The binder covered a surface of a DRBM domain-containing protein from leotiomyceta where two helices meet neighboring loops, presenting leucine and aromatic side chains among polar ones. The starting design was a helical minibinder of 68 residues. All structures and binding effects described here were computed, and none is an experimental finding.

Target sequence: MAYKSSSSSSSKQAAPATPWQDRLKQTCRELQVQEPTFQLVSDRRGGRTAWSSKVTVYGTELSARFWYDGKNTNNAKEDAAEVALTWLNSGASSPSTSRGGW

Starting binder: QKEEEEEEEEEAEEEMIRFLIRIAIRLASYIRRNAGRMNRGEAQRAYRRIRRIIRRLRRRLRRRRRAA

This is the structural model for those sequences.
């Protein structure tokens, strides 16, 4: 009998998952370089708006691979962050030894 | 130990340190390849800084292995 059910805070606000953004930010912080700067871009066709993102890392601007719905701009930033980490991991512009995108 | 969560956290942290070392090595190579586009003194200082960071990360990794 001595229990109290509480309905408050039953739903925790779910932050969007940002594993690639977090890893990129941590990488820049640990290496003591400027934090990444993300820049959302949009393209409108026939009343629909598609979103992508750019990210600037160590003076190099990189673009996400895909275009996303307006509900998914976090996915655009995650895409850009993954591209940036892949670029860093590949030696920062190895052309013929790079895998075809990462 | 009591929970797999602690073991998983230790493995994840070790993986992160190894990842950072890998990226730092590649950034050092990037700086060397692109030194001609930079002020040479700044490129040399940036290269030395990143090499110091690599040594610190390797030392961190060794300490974790001993503690584990």
């Amino acid at each position: 009998m001595a229990y109290k059910s509480s309905s408050s805070s039953s739903s925790k606000q779910a932050a969007p998952a940002t594993p690639w953004q977090d890893r990129l930010k941590q990488t820049c912080r640990e290496l003591q370089v400027q934090e990444p700067t993300f820049q959302l871009v949009s393209d409108r066709r026939g009343g629909r708006t598609a979103w992508s993102s750019k990210v600037t890392v160590y003076g190099t601007e990189l673009s996400a691979r895909f275009w996303y719905d307006g509900k998914n701009t976090n996915n655009a930033k995650e895409d850009a962050a993954e591209v940036a980490l892949t670029w860093l991991n590949s030696g920062a512009s190895s052309p013929s030894t790079s895998r075809g995108g990462w | 130990q009591k929970e797999e969560e602690e073991e998983e956290e230790e493995e994840a942290e070790e993986e992160m340190i190894r990842f950072l070392i890998r990226i730092a090595i590649r950034l050092a190579s990037y700086i060397r390849r692109n030194a001609g586009r930079m002020n040479r003194g700044e490129a040399q200082r940036a290269y030395r800084r990143i090499r110091r960071i690599i040594r610190r990360l390797r030392r961190r990794l060794r300490r974790r292995r001993r503690a584990a």

The binder's first helix ran from target Arg23, past Leu31 and Leu88, to Tyr58 and Trp87, while its second helix reached target Glu30, Leu31 and Gln32. Below, replaced residues belong to the binder and their contact partners to the target.

## Design 1

Y30E and I31D made two neighbors of target Tyr58 acidic. Tyr30 had also touched Trp87 and Ala92 and hydrogen-bonded to Thr60. In silico, the pair lowered affinity relative to the start. Asp31 hydrogen-bonded to Tyr58, but Glu30 only grazed Trp87, suggesting that the new bond could not repay the lost aromatic packing.

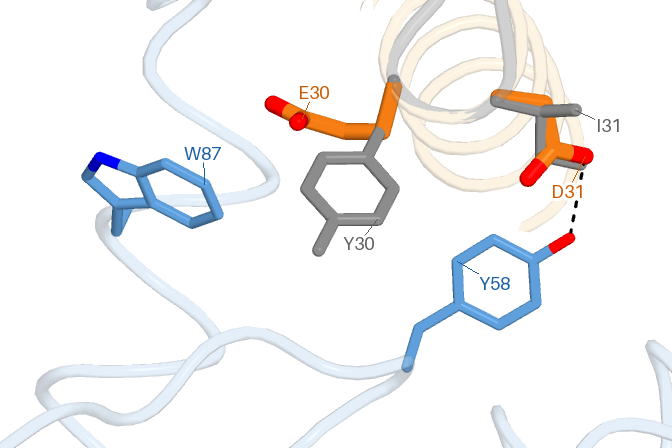
Y30E and I31D overlaid near target Tyr58 and Trp87, with old side chains gray, new ones orange and target residues blue. Each close-up shows one of several predicted models, with close polar atoms joined by dashes; the text goes by what most predictions agree on, which may be fewer bonds.

## Design 2

E15P, F19K and A24L altered a salt bridge to target Arg23, a ring resting on that arginine, and a faint contact with Leu31, respectively. Modeling suggested that the binder lost much of its affinity. No reliable complex emerged. Proline may have disturbed the helix, and lysine may have repelled Arg23.

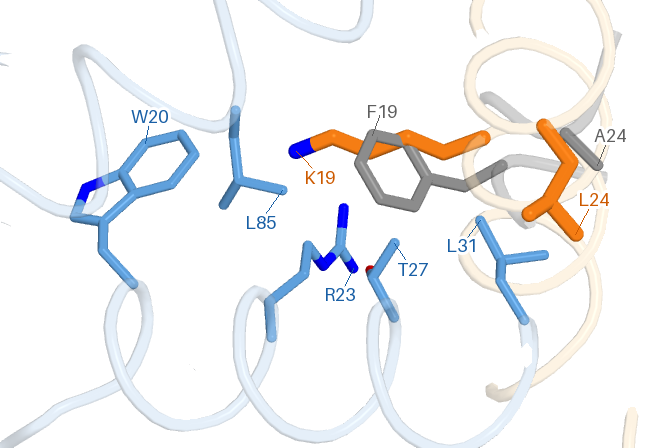
F19K and A24L on the earlier pose, near target Arg23, Leu31 and Leu85.

## Design 3

L20N replaced a leucine against target Thr27 and Glu30, and I23K an isoleucine against Leu31, Leu88 and Asn89. The variant's predicted grip loosened greatly. Its placement was uncertain, but burying a charge among leucines would probably be costly.

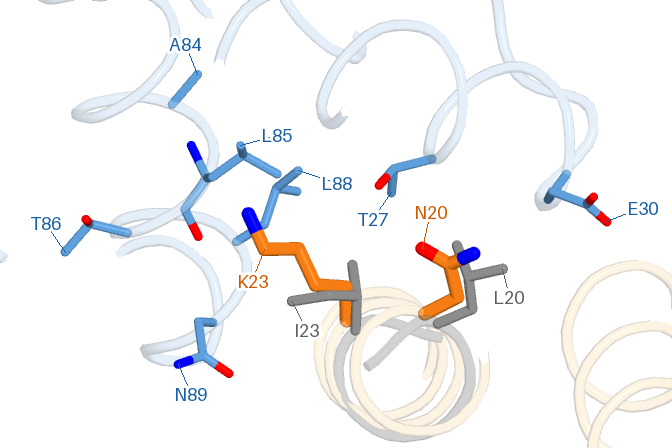
L20N and I23K on the earlier pose, near target Thr27, Glu30 and Leu88.

## Design 4

F19V removed the ring beside target Arg23, while I31F enlarged a contact with Tyr58. Following these replacements, the binder was expected to bind far less tightly. Without a dependable pose, contacts could not explain the loss.

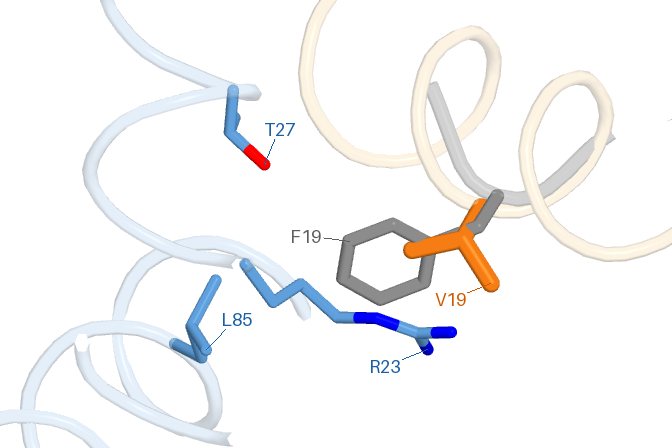
F19V on the earlier pose, near target Arg23, Thr27 and Leu85.

## Design 5

L20Y changed the leucine on target Thr27 and Glu30. R26N shortened an arginine that lay along Asn89, Ser90 and Gly91 and bonded to the Asn89 backbone. Predicted affinity improved over the start, making this the current lead. Tyr20 kept the leucine's partners, and Asn26 hydrogen-bonded to the backbones of both Leu88 and Asn89. A broader ring, a short amide suited to the end of the target helix, or both may have helped.

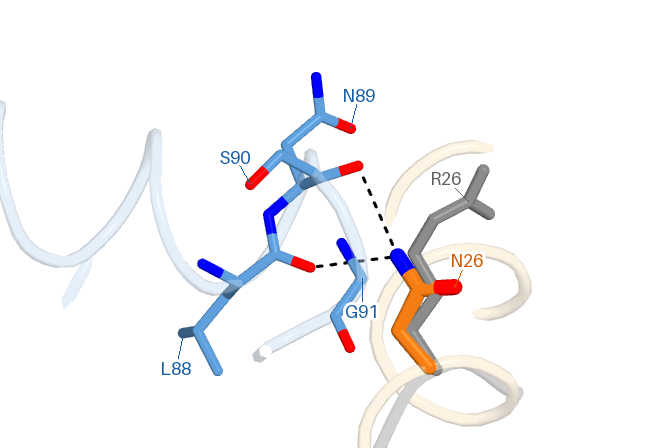
R26N overlaid near target Leu88, Asn89, Ser90 and Gly91.

## Design 6

R22K, I23L and R49L came next. Arg22 had brushed target Asn89, Ile23 had touched Thr27, Leu31, Leu88 and Asn89, and Arg49 had bonded to the Gln32 backbone. With these replacements, computed affinity slipped. Lys22 gained a hydrogen bond to Asn89, but Leu23 lost Leu31 and Leu49 left Gln32, losses that plausibly outweighed the gain.

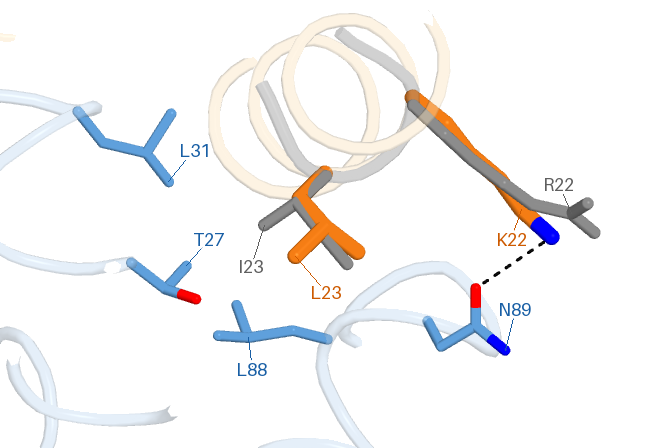
I23L and R22K near target Thr27, Leu31, Leu88 and Asn89.

## Design 7

I23V trimmed the same isoleucine, A46E extended an alanine just within reach of target Tyr58, and R49K exchanged the arginine on Gln32. In silico, the combination raised affinity, and all three replacements entered the current lead. Val23 still met Leu31 and Leu88, Lys49 kept the backbone bond, and Glu46 hydrogen-bonded to Tyr58. Binder Arg56 also bonded to the target Glu30 backbone, so added polar contacts may have contributed.

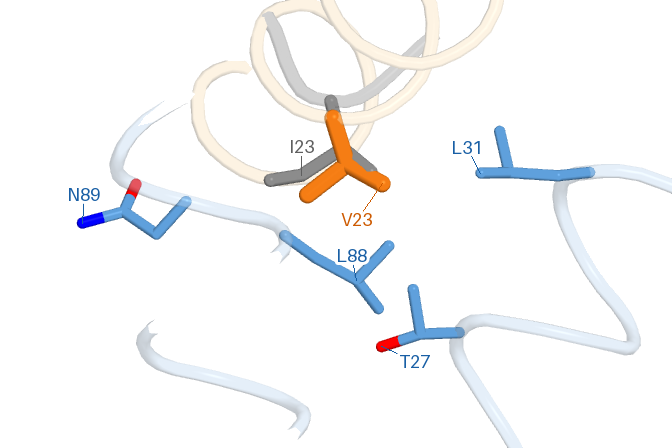
I23V near target Thr27, Leu31, Leu88 and Asn89.

## Design 8

A24N, L27R and I31F changed an alanine grazing target Leu31, a leucine on Tyr58 and Leu88, and an isoleucine on Tyr58. Modeling suggested a large loss of affinity. No trustworthy pose remained, perhaps because arginine brought charge into a nonpolar patch.

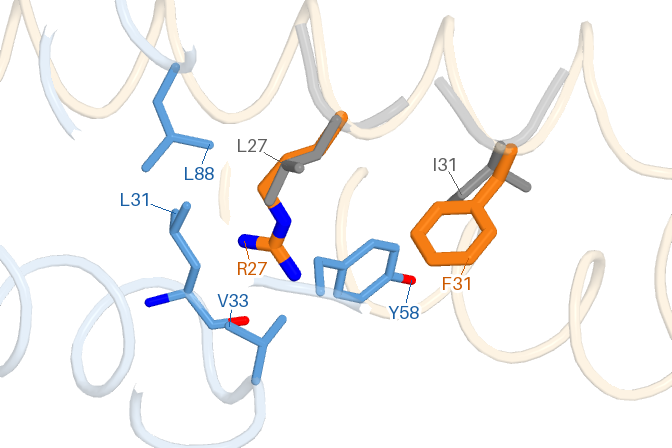
L27R and I31F on the earlier pose, near target Leu31, Tyr58 and Leu88.

## Design 9

Y20K replaced the ring on target Thr27 and Glu30, joined by A24L beside Leu31 and L27I at Tyr58 and Leu88. The modeled grip loosened sharply, and the binder could not be placed reliably. Lost ring packing, crowding at position 24 or altered branching at 27 could each have been responsible.

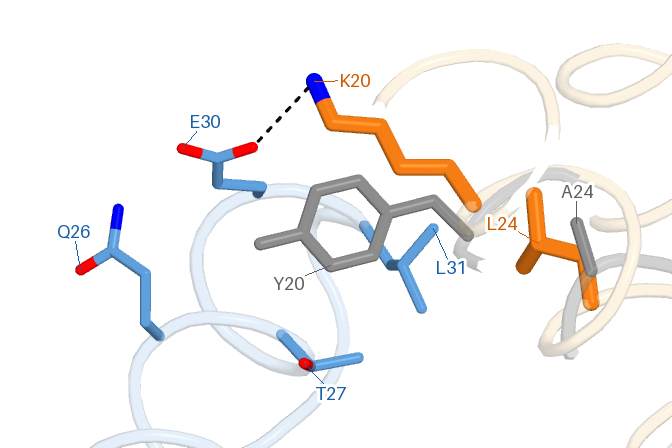
Y20K and A24L near target Gln26, Thr27, Glu30 and Leu31.

## Design 10

A24G and I50F changed residues in marginal contact with target Leu31 and, for Ile50, Val33. Y30F removed the hydroxyl from a tyrosine that touched Tyr58 and Trp87 and bonded to Thr60. This binder was predicted to bind more tightly and became the current lead. Phe50 lay against Leu31, Val33 and Tyr58, Phe30 met Tyr58, Trp87 and Ala92, and Gly24 remained marginal. Fuller nonpolar packing probably outweighed the lost hydrogen bond.

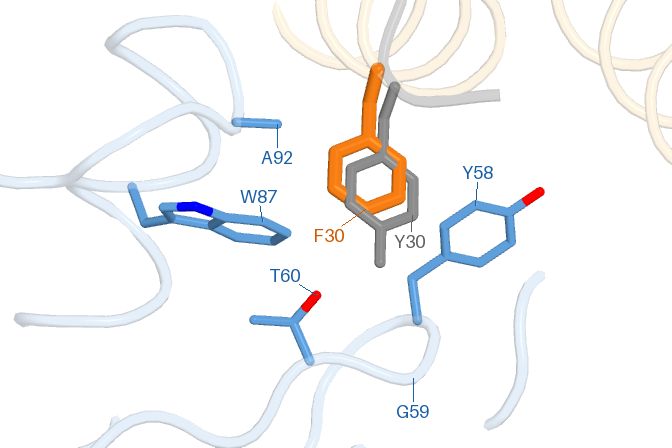
Y30F near target Tyr58, Thr60, Trp87 and Ala92.

## Design 11

V23I and L27Y enlarged two residues that shared target Leu31 and Leu88. Predicted affinity fell far below that of the current lead. Both kept their partners, but binder Phe30 lost target Tyr58 and binder Arg33 lost its bond to Gly91, suggesting that the extra bulk displaced neighboring contacts.

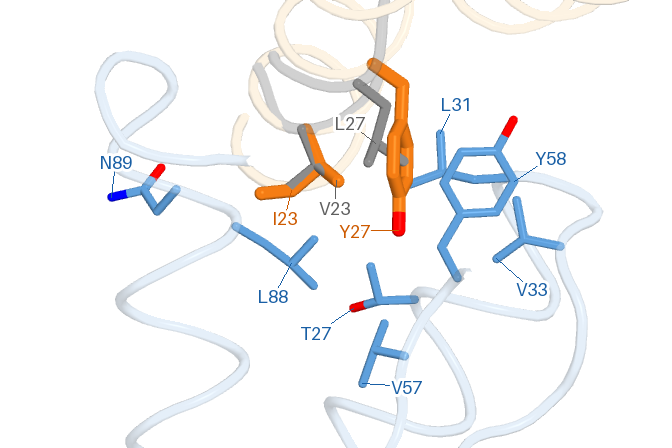
L27Y and V23I near target Thr27, Leu31, Tyr58 and Leu88.

## Design 12

V23T put a hydroxyl among target Thr27, Leu31 and Leu88, and I53T put another at Leu31 and Gln32. R33A removed an arginine bonded to the Gly91 and Ala92 backbones. Where these replacements were made, modeled affinity slipped. Thr23 kept only Leu88, Thr53 kept only Leu31, and Ala33 made no lasting contact. Both packing and hydrogen bonding seemed to suffer.

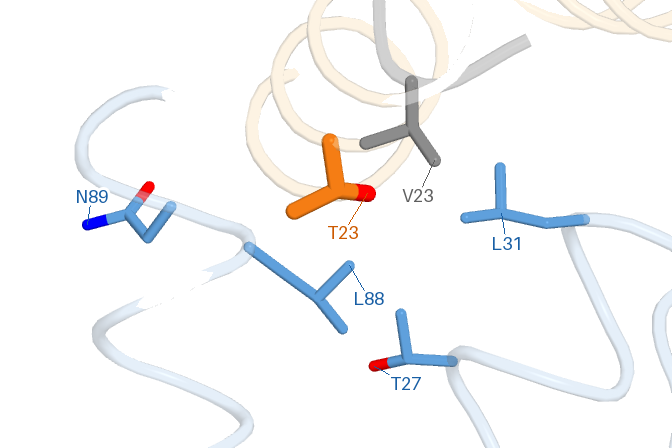
V23T near target Thr27, Leu31, Leu88 and Asn89.

## Design 13

V23Y, L27M and I53T each replaced an aliphatic neighbor of target Leu31. In silico, they lowered affinity. Tyr23 reached additionally to Leu85 and Asn89, but binder Phe19 lost those same partners, Met27 exchanged Leu31 for Trp87, and Thr53 lost Gln32. The tyrosine may have competed for surface already covered.

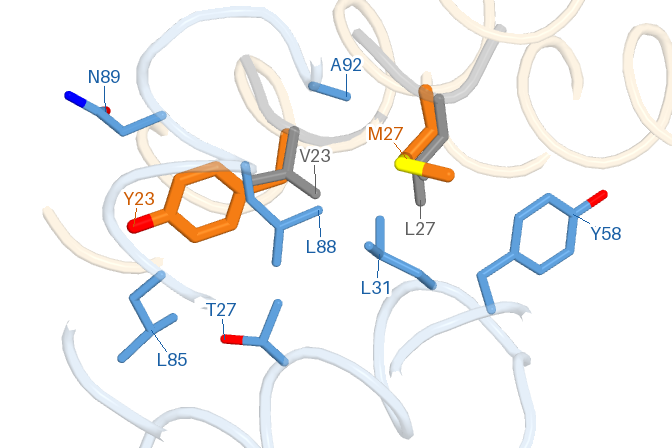
V23Y and L27M near target Leu31, Tyr58, Leu85 and Asn89.

## Design 14

L27Q replaced the leucine among target Leu31, Tyr58 and Leu88, while M38L changed a loop residue with no stable partner. Modeling suggested that affinity dropped steeply. Gln27 retained only Tyr58 and Leu38 stayed unengaged, making the polar side chain at 27 the likelier cause.

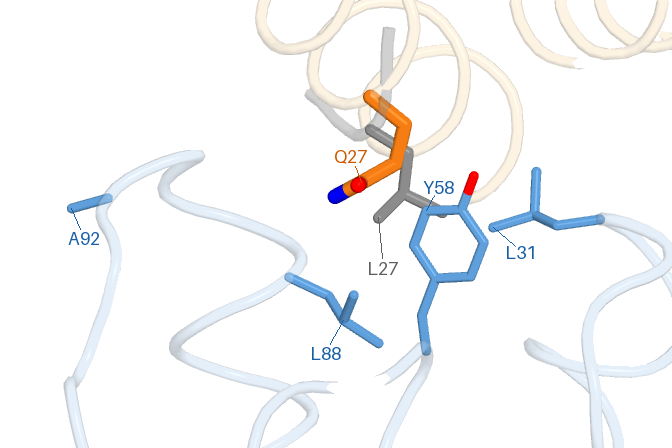
L27Q near target Leu31, Tyr58, Leu88 and Ala92.

## Design 15

K49P removed the lysine bonded to the target Gln32 backbone, and F50M the ring on Leu31, Val33 and Tyr58. The variant's computed grip loosened. Pro49 held no partner and Met50 reached only Leu31. Besides these losses, proline may have strained the binder's second helix.

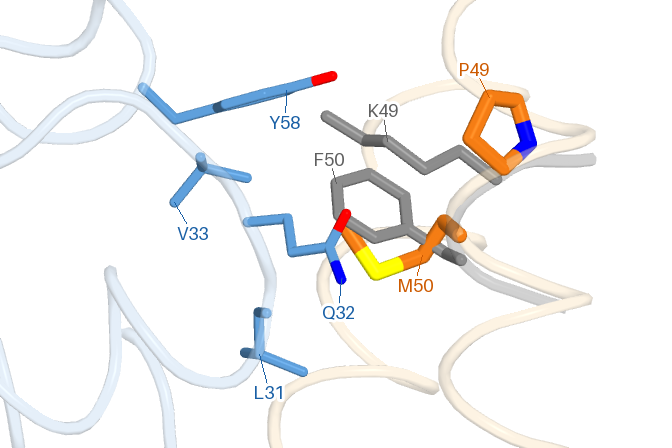
F50M and K49P near target Leu31, Gln32, Val33 and Tyr58.

## Design 16

E10L and N39D altered residues without persistent contacts, and M16T a methionine resting on target Arg23. The binder was expected to bind about as tightly as the current lead, which was kept. None of the new residues engaged the target, suggesting that the methionine contact mattered little.

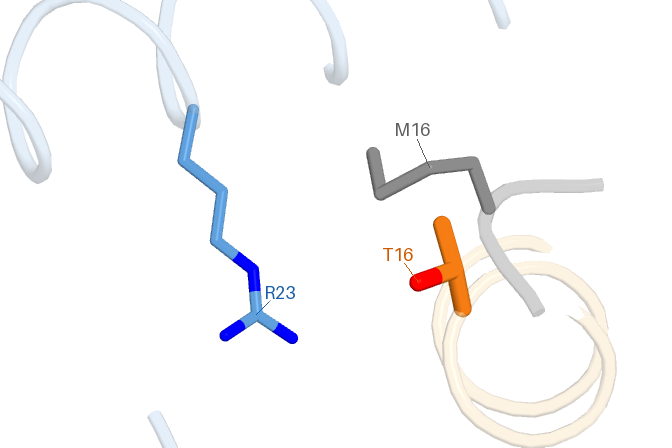
M16T near target Arg23.

## What the predictions favored

Design 10 was the best overall, with predicted binding far better than at the start. It carried L20Y, I23V, A24G, R26N, Y30F, A46E, R49K and I50F.

Final binder: QKEEEEEEEEEAEEEMIRFYIRVGINLASFIRRNAGRMNRGEAQREYRKFRRIIRRLRRRLRRRRRAA

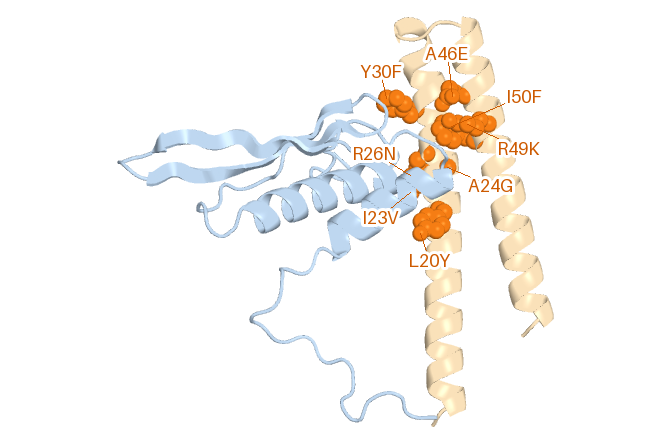
The final complex, with the target pale blue, the binder pale orange and side chains that differ from the start as orange spheres.

The predictions favored a compact nonpolar center, with binder Val23 and Leu27 on target Leu31 and Leu88, and a very small residue at binder position 24. Binder rings surrounded it: Phe19 on target Thr27, Leu85 and Asn89, Tyr20 on Thr27 and Glu30, Phe30 on Tyr58 and Trp87, and Phe50 on Leu31, Val33 and Tyr58. Binder Ile53 added packing on target Leu31 and Gln32.

At the edges, the favored side chains were polar. Binder Asn26, Arg33 and Lys49 bonded to the target backbone, Arg22 to target Asn89 and Glu46 to target Tyr58, while Arg60 formed a salt bridge with target Glu30.

Because the replacements came in groups, their individual effects remained inferences. Taken together, the predictions argued against polar or bulky residues at binder positions 23 and 27, losing the surrounding rings, and proline within either helix.